Q: The target is a DNA-binding MarR family transcriptional regulator from Spongiibacteraceae: MTDIPALKLKNQVCHSLYSATNALIRAYRPVLDRLGLTYAQYLVMLALWDEDTVIIKNLVQRTRFDAGTLTPILKRLESKALVTIAKSSGDSRQKVIVLTPQGKALADRARKTPDNITRQIAMAPEDAQQLKALAEQLYTLINNNLLENDTE

The starting design is a 92-residue minibinder: DEAERLFREFKQEADQALIEQDQILAESGLSPAAAERIKRQFYEQVVDLIDDTFQTLREARRNGDTNLRQYAENKTKLAQLMPAFRQQVANQ

Computed backbone of the complex, before any changes:
């Protein structure tokens, strides 16, 4: 048998990140089900609870979802009466997205979710901060070095 | 700054109108389908005013414009939405 360390699954940082992300999403599922939200919807609501009355471009920047991903999420949130999207004619990409009273009230029900998940994971706060910093660095490196590429 | 203060004031009034409308519909005895139709229509009207006011104040801030005529018009339009809404519910 040929041993190829570069191809072993246990050596892949990408698999560790993918596995950790999926495990984190699964940990959120029971709480988010009670809120009536998917994880992607929850991330959009987090951004809107911080600052609503924003255009899609603002949400693209804050959530890192592209507009094509955000549009169906926002439509679903609107169908749930959590947000309303301005409907006047013109460029829909400049239309504001506004939390409804129901969407604002949902924040109170969601308030303890981050602390509850953090407590269940029980990662040391210093390690959690370092993990966040390294994840942000990885995102920035990939975005700058691979996604701003030429056609070579 | 002044544009941000004016927008917060407008938004607070708009949000209160949305809350009041929900309360009136909950007490109205309308069918679920009629209530949902009227609710969605009112949300659209209010949010379109929020959007217009947001754009108006953003443009005024960018240009250093102190003319608040459009803001005052939007405040009047917002205040008129609730009487019109009450009439619509009463006509059901």
């Amino acid at each position: 048998m040929t041993d190829i360390p570069a191809l072993k699954l246990k050596n892949q940082v990408c698999h560790s990140l993918y596995s950790a992300t999926n495990a984190l999403i699964r940990a959120y599922r029971p709480v988010l089900d009670r809120l009536g939200l998917t994880y992607a919807q929850y991330l959009v609501m987090l951004a809107l609870w911080d600052e609503d009355t924003v255009i899609i471009k603002n949400l693209v920047q804050r959530t890192r979802f592209d507009a094509g991903t955000l549009t169906p999420i926002l439509k679903r949130l609107e169908s749930k009466a959590l947000v309303t999207i301005a409907k006047s004619s013109g460029d829909s990409r400049q239309k504001v997205i506004v939390l409804t009273p129901q969407g604002k009230a949902l924040a109170d029900r969601a308030r303890k979710t981050p602390d509850n998940i953090t407590r269940q994971i029980a990662m040391a706060p210093e390690d959690a901060q370092q993990l966040k910093a390294l994840a942000e660095q990885l995102y920035t490196l990939i975005n700058n070095n691979l996604l701003e590429n030429d056609t070579e | 700054d002044e544009a941000e203060r004016l927008f917060r004031e407008f938004k607070q009034e708009a949000d209160q109108a949305l809350i009041e409308q929900d309360q009136i519909l909950a007490e109205s005895g309308l069918s679920p389908a009629a209530a949902e139709r009227i609710k969605r229509q009112f949300y659209e009207q209010v949010v379109d005013l929020i959007d217009d006011t947001f754009q108006t104040l953003r443009e005024a801030r960018r240009n250093g414009d102190t003319n608040l005529r459009q803001y005052a018009e939007n405040k009047t339009k917002l205040a008129q939405l609730m009487p019109a809404f009450r009439q619509q519910v009463a006509n059901q």

Where do they meet?

A: The binder's first helix lies against target Thr53 and Pro101, with salt bridges to target Asp52 and Lys104. Its second helix crosses the target strands bearing Thr84, Ala86, Val96 and Val98 and reaches the loop from Lys87 to Gln94. All structures and binding outcomes here are a model's predictions about the interface, not measurements.

Q: What does E44Q do in the second helix?

A: It is predicted to bind far more tightly. Binder Glu44 forms a salt bridge with target Lys87; Gln44 still rests against that lysine and hydrogen-bonds to the backbone of target Ile85. An amide can donate a hydrogen bond where a carboxylate cannot, which may suit this strand. This becomes the best design so far.

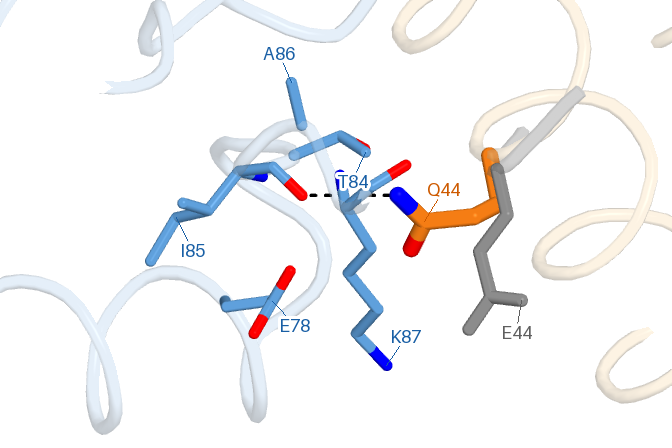
E44Q, with the old side chain gray, the new one orange, and target residues including Ile85 and Lys87 blue. Dashes in these pictures mark polar contacts in a single prediction; a bond that most other predictions lack is treated as absent in the text.

Q: And V47G, a turn further along?

A: The modelled interaction gets much weaker, so Val47 stays. It covers target Thr84, Ala86 and Val98, and with glycine the binder has no reliable placement. Lost packing or a more flexible helix could be responsible in this setting.

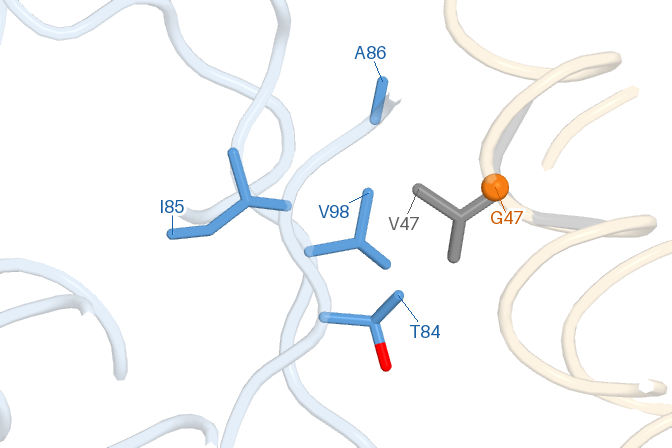
V47G overlaid on the earlier pose, beside target Thr84, Ala86 and Val98.

Q: How does D22Y/E36L/D51W/Q55E fare?

A: Predicted binding is far weaker, and the set is dropped. Binder Asp22 and Glu36 only graze the target, whereas Asp51 and Gln55 hydrogen-bond to the backbones of target Val96 and Gln94. Tryptophan might crowd the strands, but the variant's position is uncertain and no single change can be blamed.

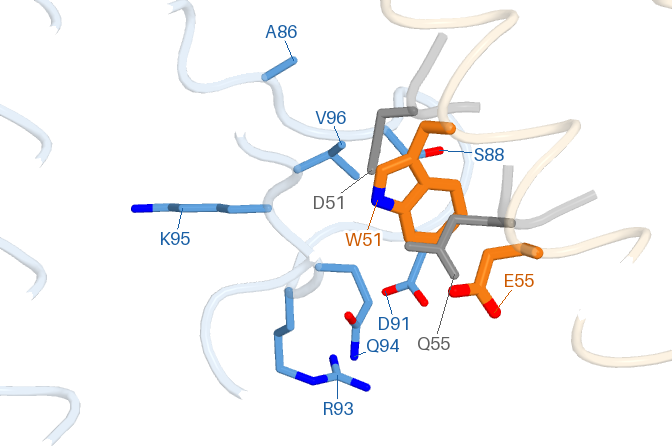
D51W/Q55E near target Ala86, Arg93, Gln94 and Val96.

Q: What about D15L in the first helix?

A: This design is expected to bind much more weakly. Binder Asp15 forms a salt bridge with target Lys104, which leucine cannot do. No dependable complex emerges, plausibly for that reason, and aspartate is kept.

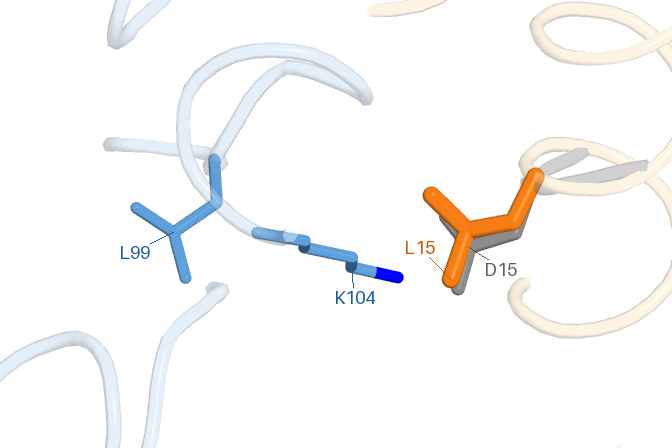
D15L overlaid on the earlier pose, with target Leu99 and Lys104.

Q: And I19M, on the same helix?

A: The modelled interaction weakens sharply, so Ile19 remains. It sits against target Pro101, while methionine's contacts cannot be established. A branched, less flexible side chain may fit the proline ring better.

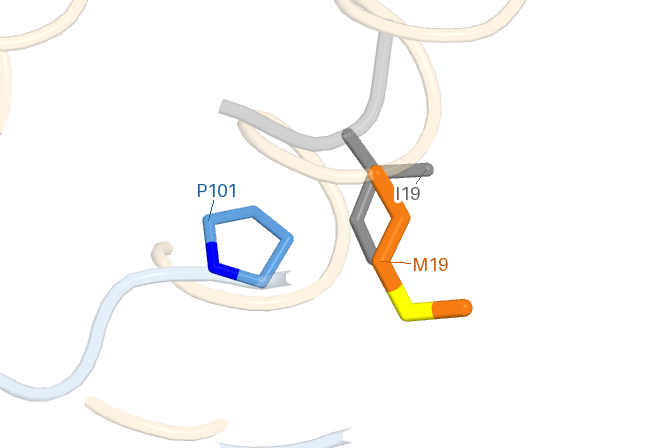
I19M beside target Pro101.

Q: What happens with Q55H in the second helix?

A: It is predicted to bind more tightly, and His55 joins Gln44 in the best design so far. Like glutamine, histidine lies against target Arg93 and hydrogen-bonds to the backbone of target Gln94, so the contacts do not explain the gain.

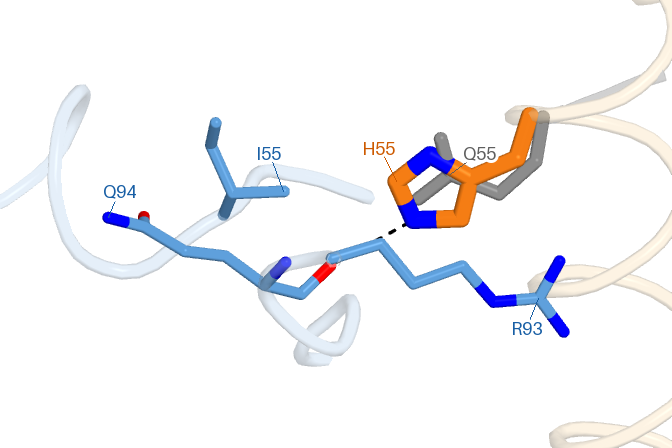
Q55H among target Ile55, Arg93 and Gln94.

Q: How about D51A?

A: Predicted binding gets weaker, and the change is set aside. Alanine still touches target Val96 but loses aspartate's hydrogen bond to that backbone and its contact with target Ala86. The binder also shifts: its Tyr43 gains a hydrogen bond to target Thr84 and its His55 reaches Val96, while its Lys11 and Arg40 lose bonds to target Thr53 and Glu78. The cost may therefore be spread across the interface.

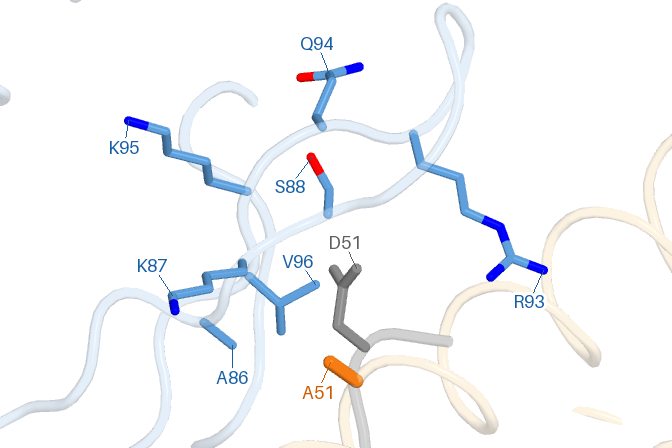
D51A near target Ala86, Ser88 and Val96.

Q: What does D48P do?

A: The computed interaction is far weaker, so Asp48 stays. It rests against target Lys87 and hydrogen-bonds to its backbone. Proline cannot make that side-chain bond and may distort the helix, though there is no trustworthy complex to inspect.

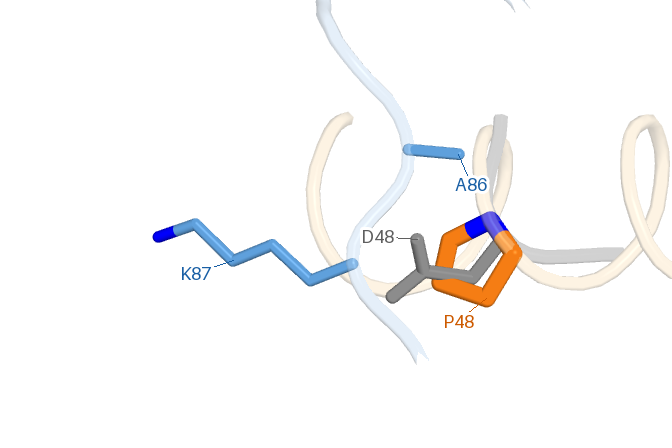
D48P overlaid on the earlier pose, beside target Ala86 and Lys87.

Q: And V47G with His55 present?

A: It is again predicted to bind much more weakly, and is not kept. Valine's contacts with target Thr84, Ala86 and Val98 give way to an uncertain placement, so His55 apparently does not compensate.

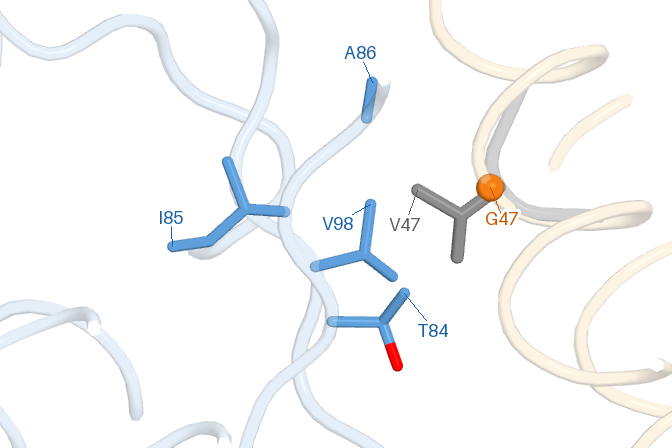
V47G superimposed on the earlier pose, facing target Thr84, Ala86 and Val98.

Q: How does D48G compare with the best design so far?

A: The modelled interaction gets weaker, and aspartate is retained. Glycine loses the hold on target Lys87 and finds no steady replacement, while binder Lys11 parts from target Thr53. Both substitutions here remove the bond to the target backbone; proline's larger penalty may reflect added helix strain.

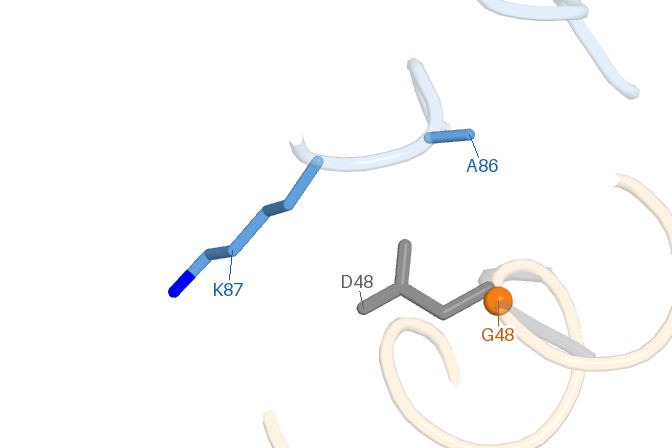
D48G beside target Ala86 and Lys87.

Q: What about going back with Q44E?

A: It is predicted to bind more weakly, so Gln44 stays. Glutamate still touches target Lys87 but lacks the hydrogen bond to the target Ile85 backbone, supporting the idea that this bond favors the amide.

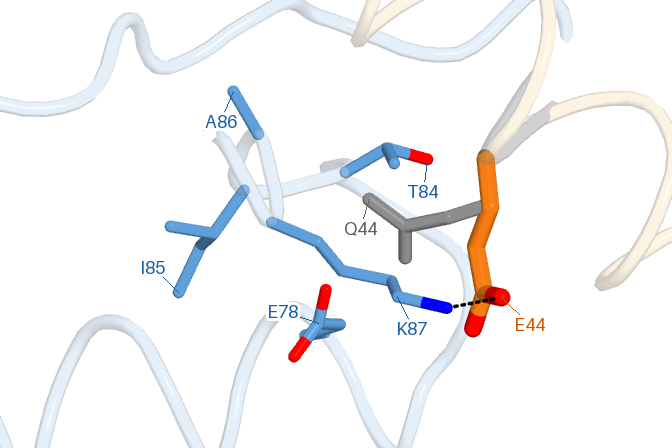
Q44E near target Ile85 and Lys87.

Q: What comes of K39T/Y43M/D52Y/H55Y?

A: Expected binding is far weaker, and none is carried forward. Beforehand, binder Tyr43 contacts target Thr84, Thr100 and Pro101, and binder His55 engages target Arg93 and Gln94; binder Lys39 and Asp52 make little or no contact. Disturbing the first two is a plausible cause, but the changes are not separated and the new arrangement is unresolved.

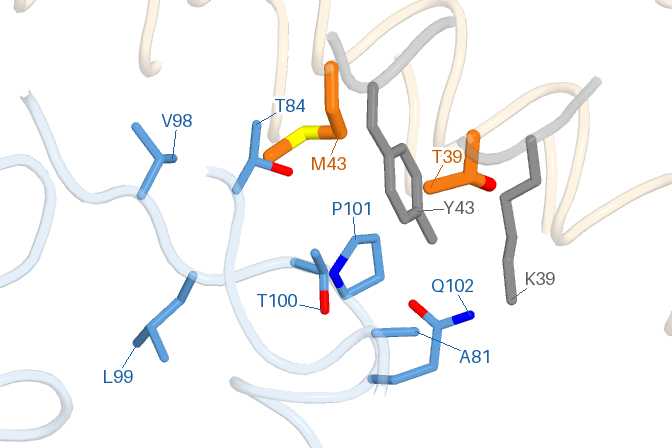
K39T/Y43M with target Ala81, Thr84, Thr100, Pro101 and Gln102.

Q: What does D15S do in the first helix?

A: It is predicted to bind far more weakly, so binder Asp15 remains. Serine is polar but uncharged, so it cannot keep the salt bridge to target Lys104, and the binder finds no convincing position. Since leucine fares similarly, the negative charge is probably what matters here.

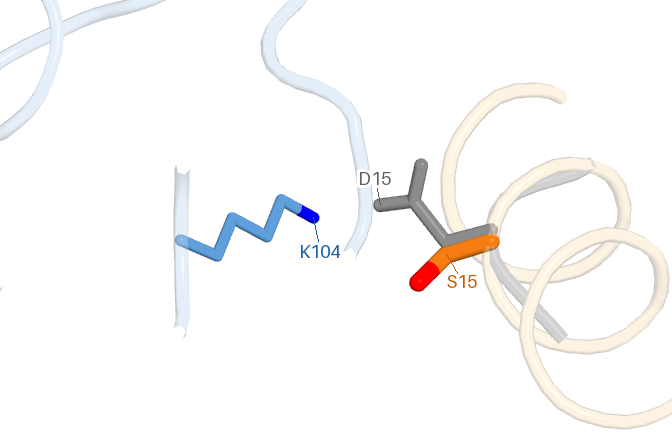
D15S overlaid on the earlier pose, beside target Lys104.

Q: And Q44E/I50L/H55Y/L81A?

A: The modelled interaction becomes much weaker, leaving the best design so far unchanged. The set removes the Gln44 amide, reshapes binder Ile50 against target Val98, and replaces His55. Binder Leu81, in the third helix, has no lasting target contact. Q44E is unfavorable alone, but the others' shares are unknown, and no clear binding position emerges.

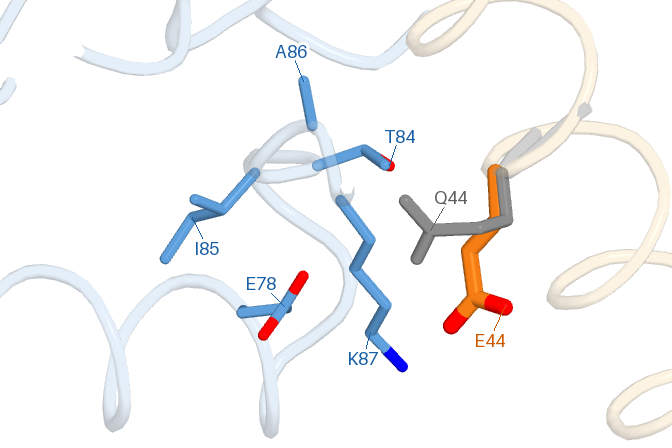
Q44E superimposed on the earlier pose, near target Ile85 and Lys87.

Q: How does L18M/V47G/I50V/D51A fare?

A: It is predicted to bind more tightly, and all four changes are kept. Binder Met18 and Val50 preserve the old contacts with target Pro101 and Val98, respectively. Gly47 only brushes the strand residues that valine covers, while Ala51 gives up aspartate's backbone hydrogen bond and nestles against target Ala86, Ser88 and Val96.

Elsewhere, binder Lys39 and Asp52 gain hydrogen bonds to target Gln102 and Ser88. Binder Lys11 and Gln44 lose touch with target Thr53 and Lys87, and binder Asp15 comes near the like-charged target Asp52. V47G and D51A each weaken predicted binding alone, so their effects appear to depend on context. Several smaller side chains together may let the helix settle differently on the strands, but no one change can be credited.

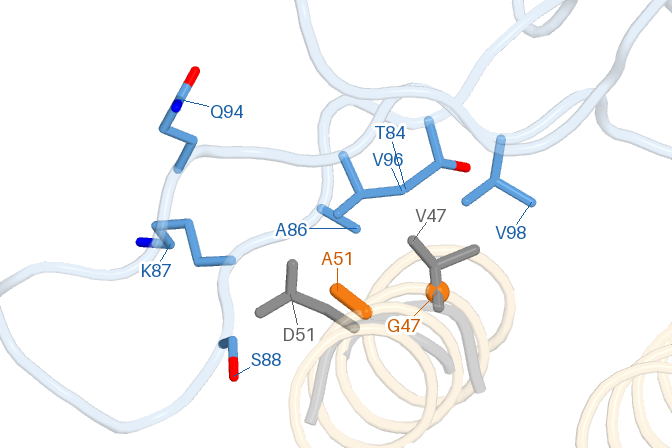
V47G/D51A facing target Thr84, Ala86, Ser88, Val96 and Val98.

Q: Which design is best overall?

A: The one carrying L18M/E44Q/V47G/I50V/D51A/Q55H, which is predicted to bind far more tightly than the start and has a confidently modelled interface: DEAERLFREFKQEADQAMIEQDQILAESGLSPAAAERIKRQFYQQVGDLVADTFHTLREARRNGDTNLRQYAENKTKLAQLMPAFRQQVANQ

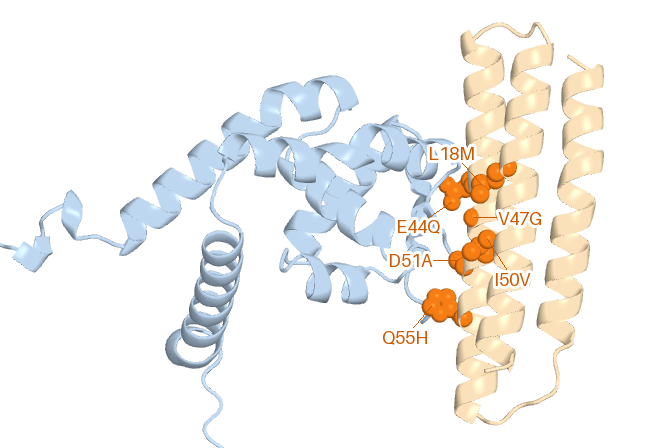
The whole final complex, with the target pale blue, the binder pale orange, and side chains that differ from the start as orange spheres.

Q: What does this target want from a binder?

A: On the binder's first helix, the predictions favor a negative charge at position 15 for target Lys104, and hydrophobic residues at 18 and 19 against target Pro101, with isoleucine preferred to methionine at 19.

On the second helix, they favor side chains that hydrogen-bond to the target backbone: binder Gln44 to target Ile85, Asp48 to Lys87, and His55 to Gln94. Binder Tyr43 packs against target Thr100 and Pro101, and binder Phe54 against target Ile55 and Val96, though neither is varied alone. Over the target strands, small residues at binder positions 47, 50 and 51 do well as a group, alongside Met18.

The predictions argue against removing the charge at 15, putting glutamate at 44, placing proline or glycine at 48, or shrinking 47 or 51 on its own.